# Reading the interface between a nanobody and ribonuclease VapC

The target, ribonuclease VapC from Opitutae: MTAHYHLDANVVLRFLRNDDPKQSPAAARLFARAKDGKVELSITAVTVAEIFYVLARIYKHARPEAASLILPLCQSAIVGVEQRHRVLDALHRVAKANVDFGDAYLAATAAEHGEQIASFDRDLQAFTDVTTVVPA

The starting nanobody: EVQLVESGGGLVQPGGSLRLSCTTSTSSIFFFDMGWYRQAPGKQRELVASIALALVTKYADSMKGRFTISRDNARNTVFLEMNNLTTEDTAVYYCNARSYSSEGDLLDYWGQGTQVTVSS

Here is the predicted structure of the unmutated complex.
Amino acid sequence: MTAHYHLDANVVLRFLRNDDPKQSPAAARLFARAKDGKVELSITAVTVAEIFYVLARIYKHARPEAASLILPLCQSAIVGVEQRHRVLDALHRVAKANVDFGDAYLAATAAEHGEQIASFDRDLQAFTDVTTVVPA
Amino acid sequence: EVQLVESGGGLVQPGGSLRLSCTTSTSSIFFFDMGWYRQAPGKQRELVASIALALVTKYADSMKGRFTISRDNARNTVFLEMNNLTTEDTAVYYCNARSYSSEGDLLDYWGQGTQVTVSS
Repeated sequence: MTAHYHLDANVVLRFLRNDDPKQSPAAARLFARAKDGKVELSITAVTVAEIFYVLARIYKHARPEAASLILPLCQSAIVGVEQRHRVLDALHRVAKANVDFGDAYLAATAAEHGEQIASFDRDLQAFTDVTTVVPA
Repeated sequence: EVQLVESGGGLVQPGGSLRLSCTTSTSSIFFFDMGWYRQAPGKQRELVASIALALVTKYADSMKGRFTISRDNARNTVFLEMNNLTTEDTAVYYCNARSYSSEGDLLDYWGQGTQVTVSS
């Protein structure tokens, strides 16, 4: 009977940044319990996108750097990741192509299904494995 | 178990620079706060700099502006760039990895240290 928590972005950010004298140790202890299998942790793709936004736009990390800070967490067995394959693919696309996570996730989704993207955004053309169709 | 190996120490003249490295092959450093400490003869070990997973840094006041900590999580390596060294910087420099146990205890892992000697 293992407790299961769904992580919010702030808990993850306090863990990654160790920037609050009370909340950061508390977050770190939670992740330590998950590493030992004493609790289960999950994260949604929406929460991953929020963490990326905060790292890139609020804390001013370059997009590839923000992705590289999130990627090991999402690769680890410590956290269950919603749509893990798609999230990992998106993070790798951000790291390689220097695009926003939302665009990368859209491309990862289309690639996973073998389907096309409808968009006015020329930045998506960086992804040669997916076709972007501009609505007329 | 985290095994930390420091390198890059040595003899340098006052005003000189050194770059220390700390690596591990036994664990990813990603989930650790990493740090550099030093201990001069007859003194207690003191913090030099630390760096969180998301690259937030802290420096002891006396090192601010002269020393730079950085980490390369992909290569499991932490660095300390030391500039404008003086004889007061002579010490053994230790790499530290810090985390928590599942019981909530603070865990510190230490390397064996690398000697830095600043002398004319």

The site is mostly helical. The binder's CDR1 and CDR2 loops meet target Phe15 to Asn18 and a hydrophobic patch around Leu69, Pro72 and Leu73, while CDR3 runs along the target from Pro25 to Lys38. Numbering is sequential along each chain, with no antibody scheme.

All structures and binding outcomes here are computed predictions, not measurements. Each design is compared with its parent, the best design so far, and mutations carry forward only when they improve on it.

## Contacts across the three loops

Is Ala54Gly harmful or helpful to the complex? The prediction is harmful. Binder Ala54 rests against target Leu16 and Arg17 and shares a backbone hydrogen bond with Leu16. Glycine keeps the bond but loses the packing, which suggests that even a methyl group matters here.

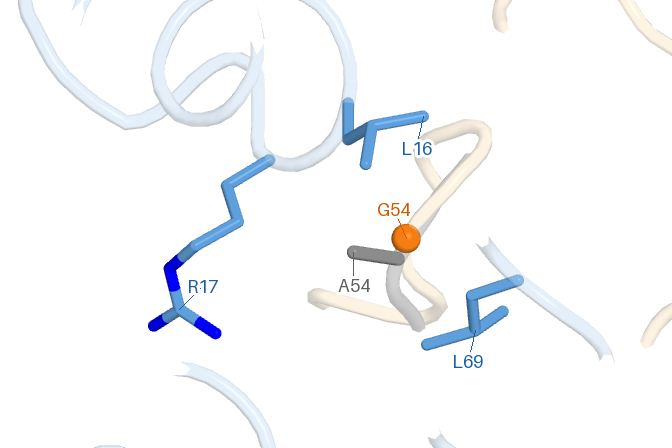
Ala54Gly beside target Leu16, Arg17 and Leu69, with the old side chain in gray, the new in orange and the target's residues in blue. Only one of the repeated predictions is pictured each time, with dashes for its possible hydrogen bonds; only those that persist from model to model count as bonds in the text.

After Ser102Leu, how well does the nanobody bind? It is expected to bind far less well. In CDR3, the serine hydrogen-bonds to target Asp36 and Lys38, which a leucine side chain cannot do. The mutant has no reliably modelled placement, so that explanation remains an inference.

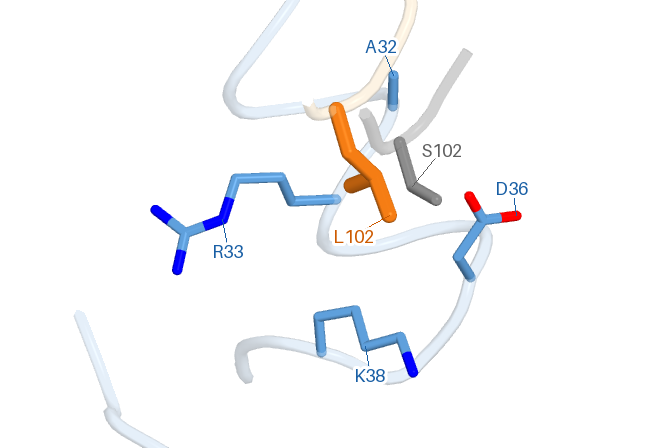
Ser102Leu with target Ala32, Arg33, Asp36 and Lys38.

Any binding penalty from Phe30Tyr? None; it's a predicted bonus, and this design becomes the parent. The CDR1 ring stays against target Pro72 and Leu73 and trades Leu16 for Leu69. It also gains a hydrogen bond to the Leu69 backbone, a plausible benefit of the added hydroxyl.

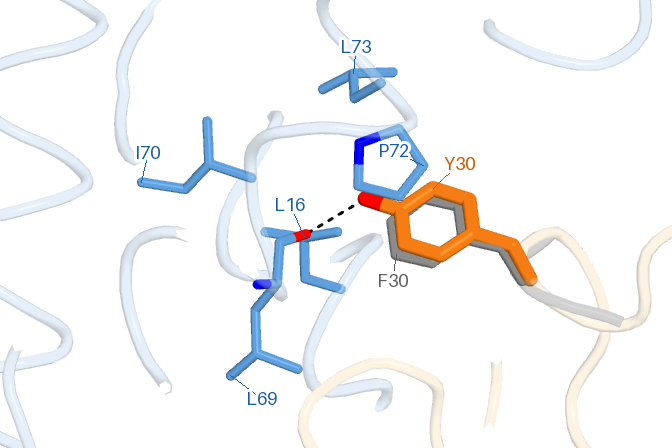
Phe30Tyr among target Leu16, Leu69, Ile70, Pro72 and Leu73.

Would swapping in Ala54Phe be an upgrade for binding? No, it is a large predicted downgrade. No dependable pose emerges, but the space alanine occupies beside target Leu16 and Arg17 is probably too tight for a ring.

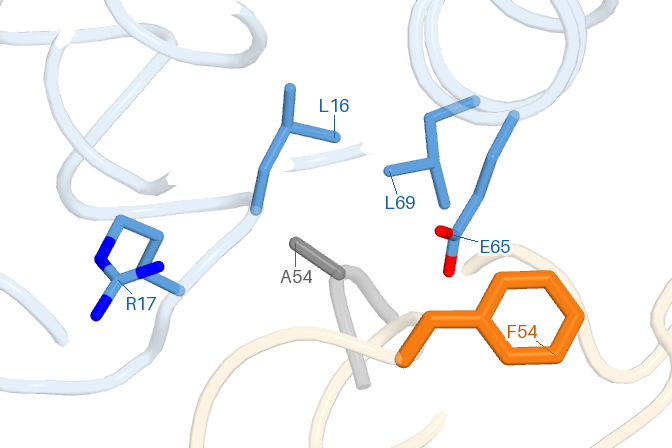
Ala54Phe with target Leu16, Arg17, Glu65 and Leu69.

Is Asp33Glu/Ala54Ser worth synthesizing for tighter binding? No, it is predicted to bind far worse. Binder Glu33 retains a hydrogen bond to target Asn18, and Ser54 adds one to the target's Leu16 backbone. However, binder Leu53 loses its backbone bond to Leu16, and binder Ala52 and Val56 leave target Arg17. CDR2 seems to be unseated, though neither mutation can be blamed alone.

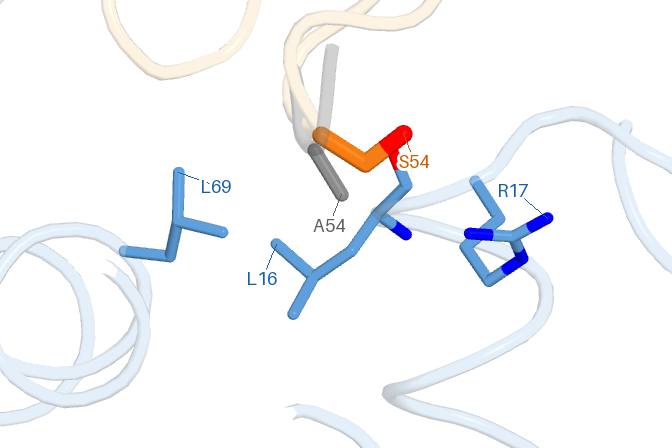
Ala54Ser, one mutation of the pair, with target Leu16, Arg17 and Leu69.

## CDR1 around target Phe15

Does Phe32Gln harm or help the complex? It is predicted to help, and it carries forward. The phenylalanine has no consistent target contact, whereas glutamine lies against target Phe15 and Asn18 and hydrogen-bonds to the backbones of Phe15 and Ser24. Its amide, both donor and acceptor, likely suits that exposed backbone.

Neighbouring contacts shift too. Binder Ile29 takes over target Pro72 and Leu73 from Tyr30, which gives up its bond to target Leu69 and meets Lys35.

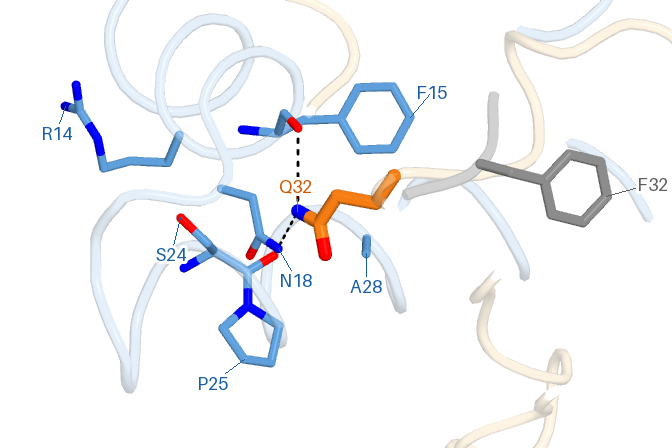
Phe32Gln among target Arg14, Phe15, Asn18, Ser24, Pro25 and Ala28.

How well does the nanobody bind after Tyr30Ile? Less well than the parent, by prediction. Tyrosine now lies against target Lys35 and Ile78, while isoleucine touches Phe15 instead, and binder Ile29 loses target Pro72 and Leu73. A new backbone hydrogen bond between binder Ser28 and target Lys35 apparently fails to compensate.

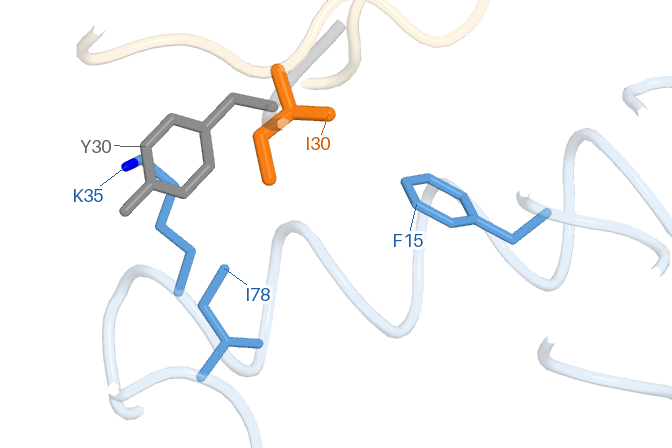
Tyr30Ile with target Phe15, Lys35 and Ile78.

## Target Leu16 to Asn18, and the charge at Lys38

Does Ala52Ser/Leu53Pro carry a binding penalty? None is predicted, and no bonus either, so the parent stays. Binder Ser52 adds hydrogen bonds to the backbones of target Leu16 and Arg17. Proline, which has no backbone NH, still touches target Leu16 but loses the backbone bond to it and the contact with Phe15. Gain and loss may cancel.

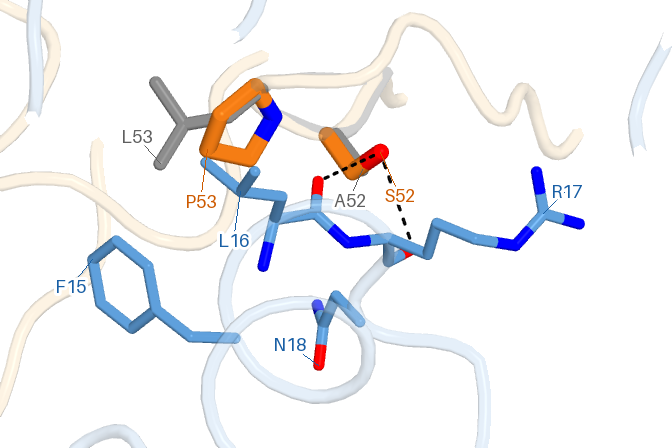
Ala52Ser/Leu53Pro along target Phe15, Leu16, Arg17 and Asn18.

Suppose Ala52Gly/Val56Phe goes in: is that an upgrade? No, the computed result is a steep downgrade. Binder Phe56 touches target Arg17 as valine does, but Gly52 loses that contact. Hydrogen bonds from binder Leu53 to target Leu16 and from binder Gln32 to target Ser24 also disappear, so the pair seems to disturb both CDR1 and CDR2.

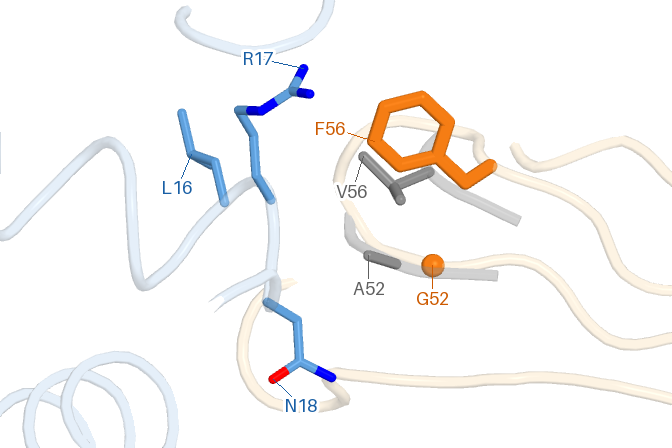
Ala52Gly/Val56Phe beside target Leu16, Arg17 and Asn18.

Is Glu103Asp worth making for tighter binding? Probably not; predicted binding looks unchanged, and glutamate stays. Both acids form a salt bridge with target Lys38, whose flexible side chain may accommodate either length.

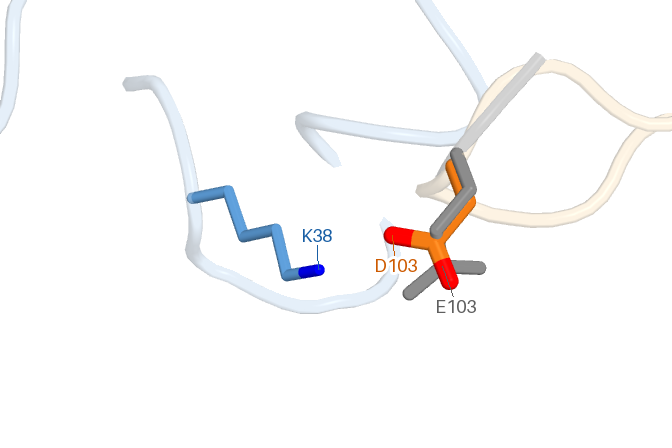
Glu103Asp with target Lys38.

Is Leu53Glu/Ala54Gly harmful or helpful? Harmful, as modelled. Binder Leu53 nestles against target Phe15 and Leu16, whereas glutamate only grazes Leu16, Leu69 and Pro72 and loses the backbone bond. A charge is probably ill suited to this oily patch, but Ala54Gly is unfavorable by itself, so glutamate's share is unclear.

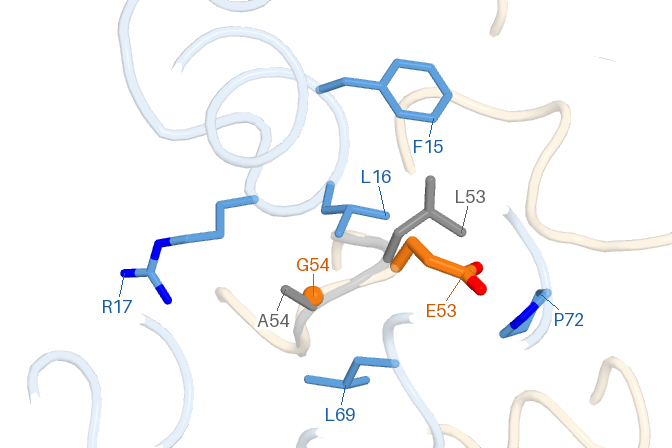
Leu53Glu/Ala54Gly with target Phe15, Leu16, Arg17, Leu69 and Pro72.

After Asp33Glu/Ala52Ser, how well does the nanobody bind? It is expected to bind better, and both mutations join the parent. Binder Asp33 by now only brushes target Asn18, and the longer glutamate reaches it with a hydrogen bond. Binder Ser52 keeps alanine's contact with target Arg17 and bonds to the Leu16 and Arg17 backbones. Either change could supply the gain, since neither is tested alone.

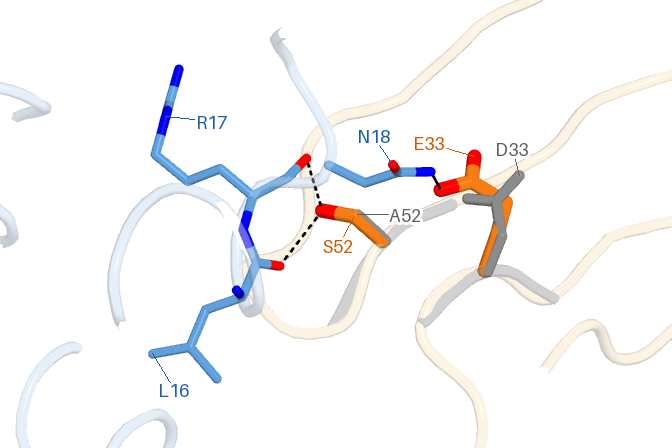
Asp33Glu/Ala52Ser beside target Leu16, Arg17 and Asn18.

## The CDR2 turn and the CDR3 tip

Any binding penalty from Leu55Arg? Yes, one is predicted. The binder's leucine leans on target Glu65 and Leu69. Arginine keeps the Leu69 contact and forms a salt bridge with Glu65, so the contacts do not explain the loss.

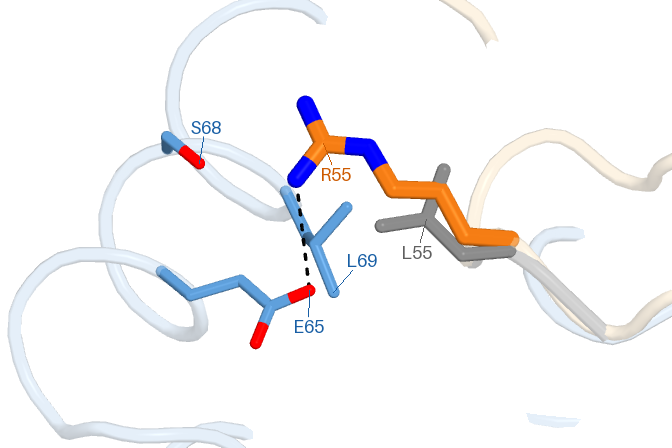
Leu55Arg with target Glu65, Ser68 and Leu69.

Would Ser52Phe be an upgrade? No, predicted binding falls sharply. The ring touches target Asn18 and forfeits serine's bonds to the Leu16 and Arg17 backbones. Binder Glu33 and Leu53 also lose their hydrogen bonds to the target, as though the bulk pries this region apart.

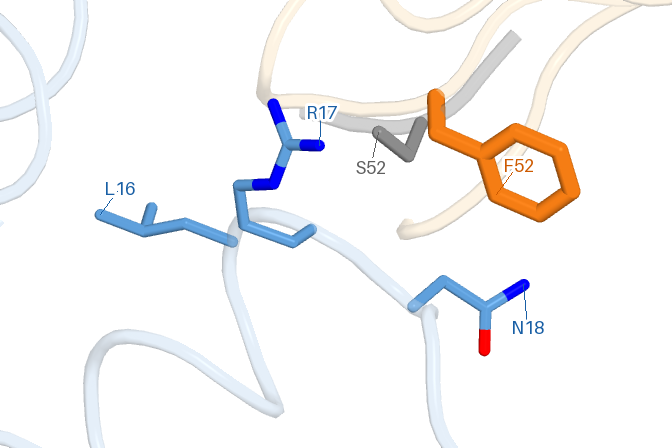
Ser52Phe with target Leu16, Arg17 and Asn18.

Is Ala54Val worth synthesizing for a tighter complex? No, it is expected to bind worse. Valine keeps alanine's contacts and also reaches target Leu69 and the target's own Leu55. Meanwhile, binder Leu55 leaves target Glu65, and binder Gln32 loses its bond to target Phe15. The extra packing seems to come at the expense of other residues.

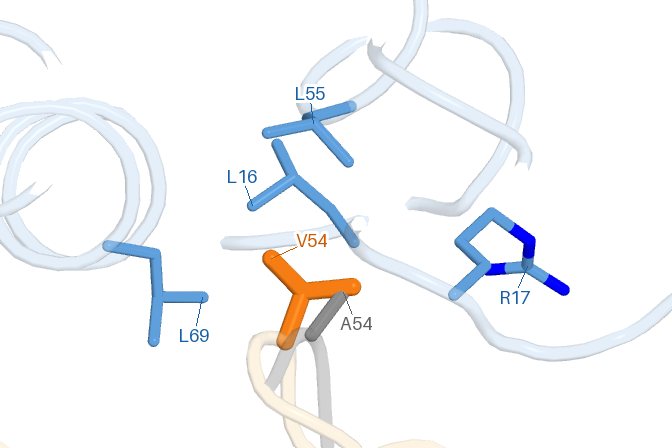
Ala54Val among target Leu16, Arg17, Leu55 and Leu69.

Does Ser52Asn help or harm the complex? It is predicted to harm it. Asparagine bonds to the backbone of target Arg17 but misses Leu16, and binder Val56 loses touch with Arg17. Polarity alone appears insufficient without serine's compact shape.

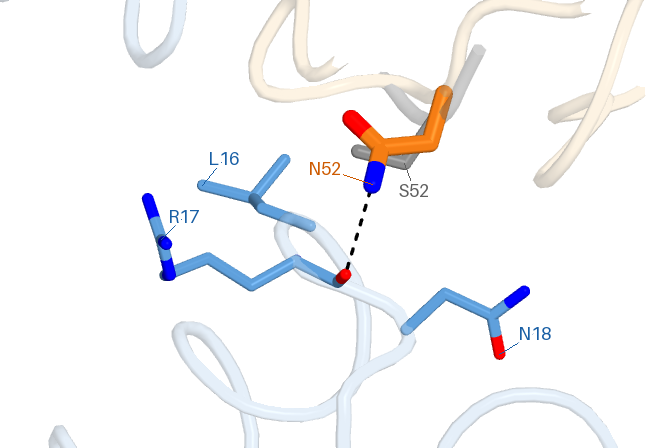
Ser52Asn beside target Leu16, Arg17 and Asn18.

How well does the nanobody bind with Ser52Lys/Ser102Gly? Far less well, the prediction says. Binder Lys52 bonds to the backbone of target Asn18 in place of Leu16 and Arg17, while binder Glu33 and Leu53 lose their hydrogen bonds. Binder Gly102 gains a backbone bond to target Arg29 but gives up Asp36 and Lys38. Either site could account for the drop.

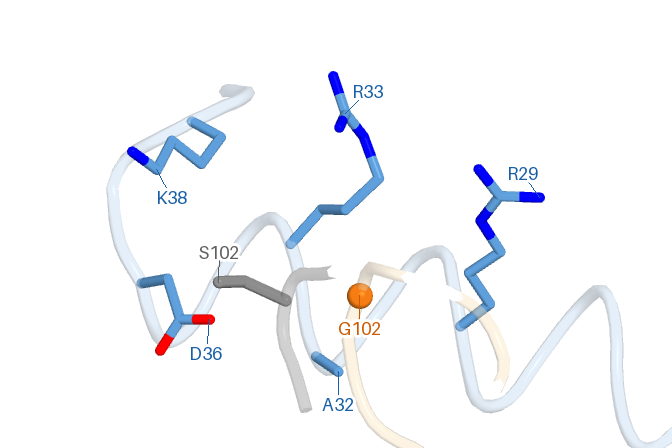
Ser102Gly, one mutation of the pair, with target Arg29, Ala32, Arg33, Asp36 and Lys38.

## The whole interface

The best design carries Phe30Tyr/Phe32Gln/Asp33Glu/Ala52Ser. It is predicted to be far better than the start, with a confidently modelled interface.

Its sequence: EVQLVESGGGLVQPGGSLRLSCTTSTSSIYFQEMGWYRQAPGKQRELVASISLALVTKYADSMKGRFTISRDNARNTVFLEMNNLTTEDTAVYYCNARSYSSEGDLLDYWGQGTQVTVSS

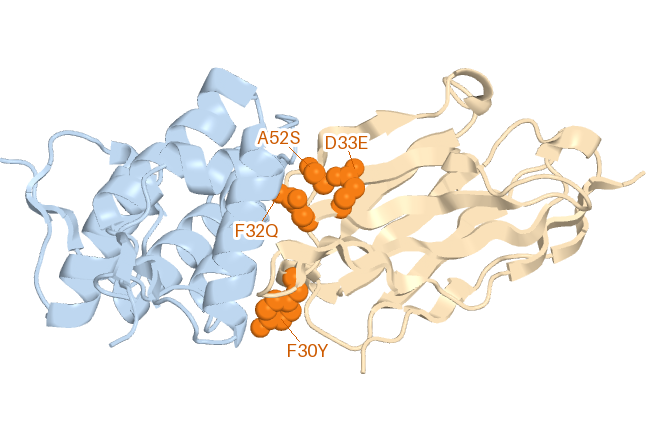
The final complex, with the target in pale blue, the binder in pale orange and the side chains that differ from the start as orange spheres.

The predictions favor a binder that hydrogen-bonds closely to target Phe15 through Asn18, largely by way of the target's backbone. In CDR1, that means glutamine at 32 and probably glutamate at 33, whose gain is seen only together with Ser52. Beside them, tyrosine is preferred at 30, and Ile29 covers target Pro72 and Leu73.

In CDR2, the favored residues are a small, hydrogen-bonding serine at 52, a hydrophobic leucine at 53, alanine at 54 and leucine over arginine at 55. In CDR3, they are a small polar serine at 102, facing target Asp36 and Lys38, and either acid at 103.

The predictions argue against bulk at binder positions 52, 54 and 102, and against trimming 54 to glycine. They also warn against gaining a local contact while breaking the surrounding hydrogen bonds: the backbone bond between binder Leu53 and target Leu16 is missing from every sharply worse design that can be reliably modelled.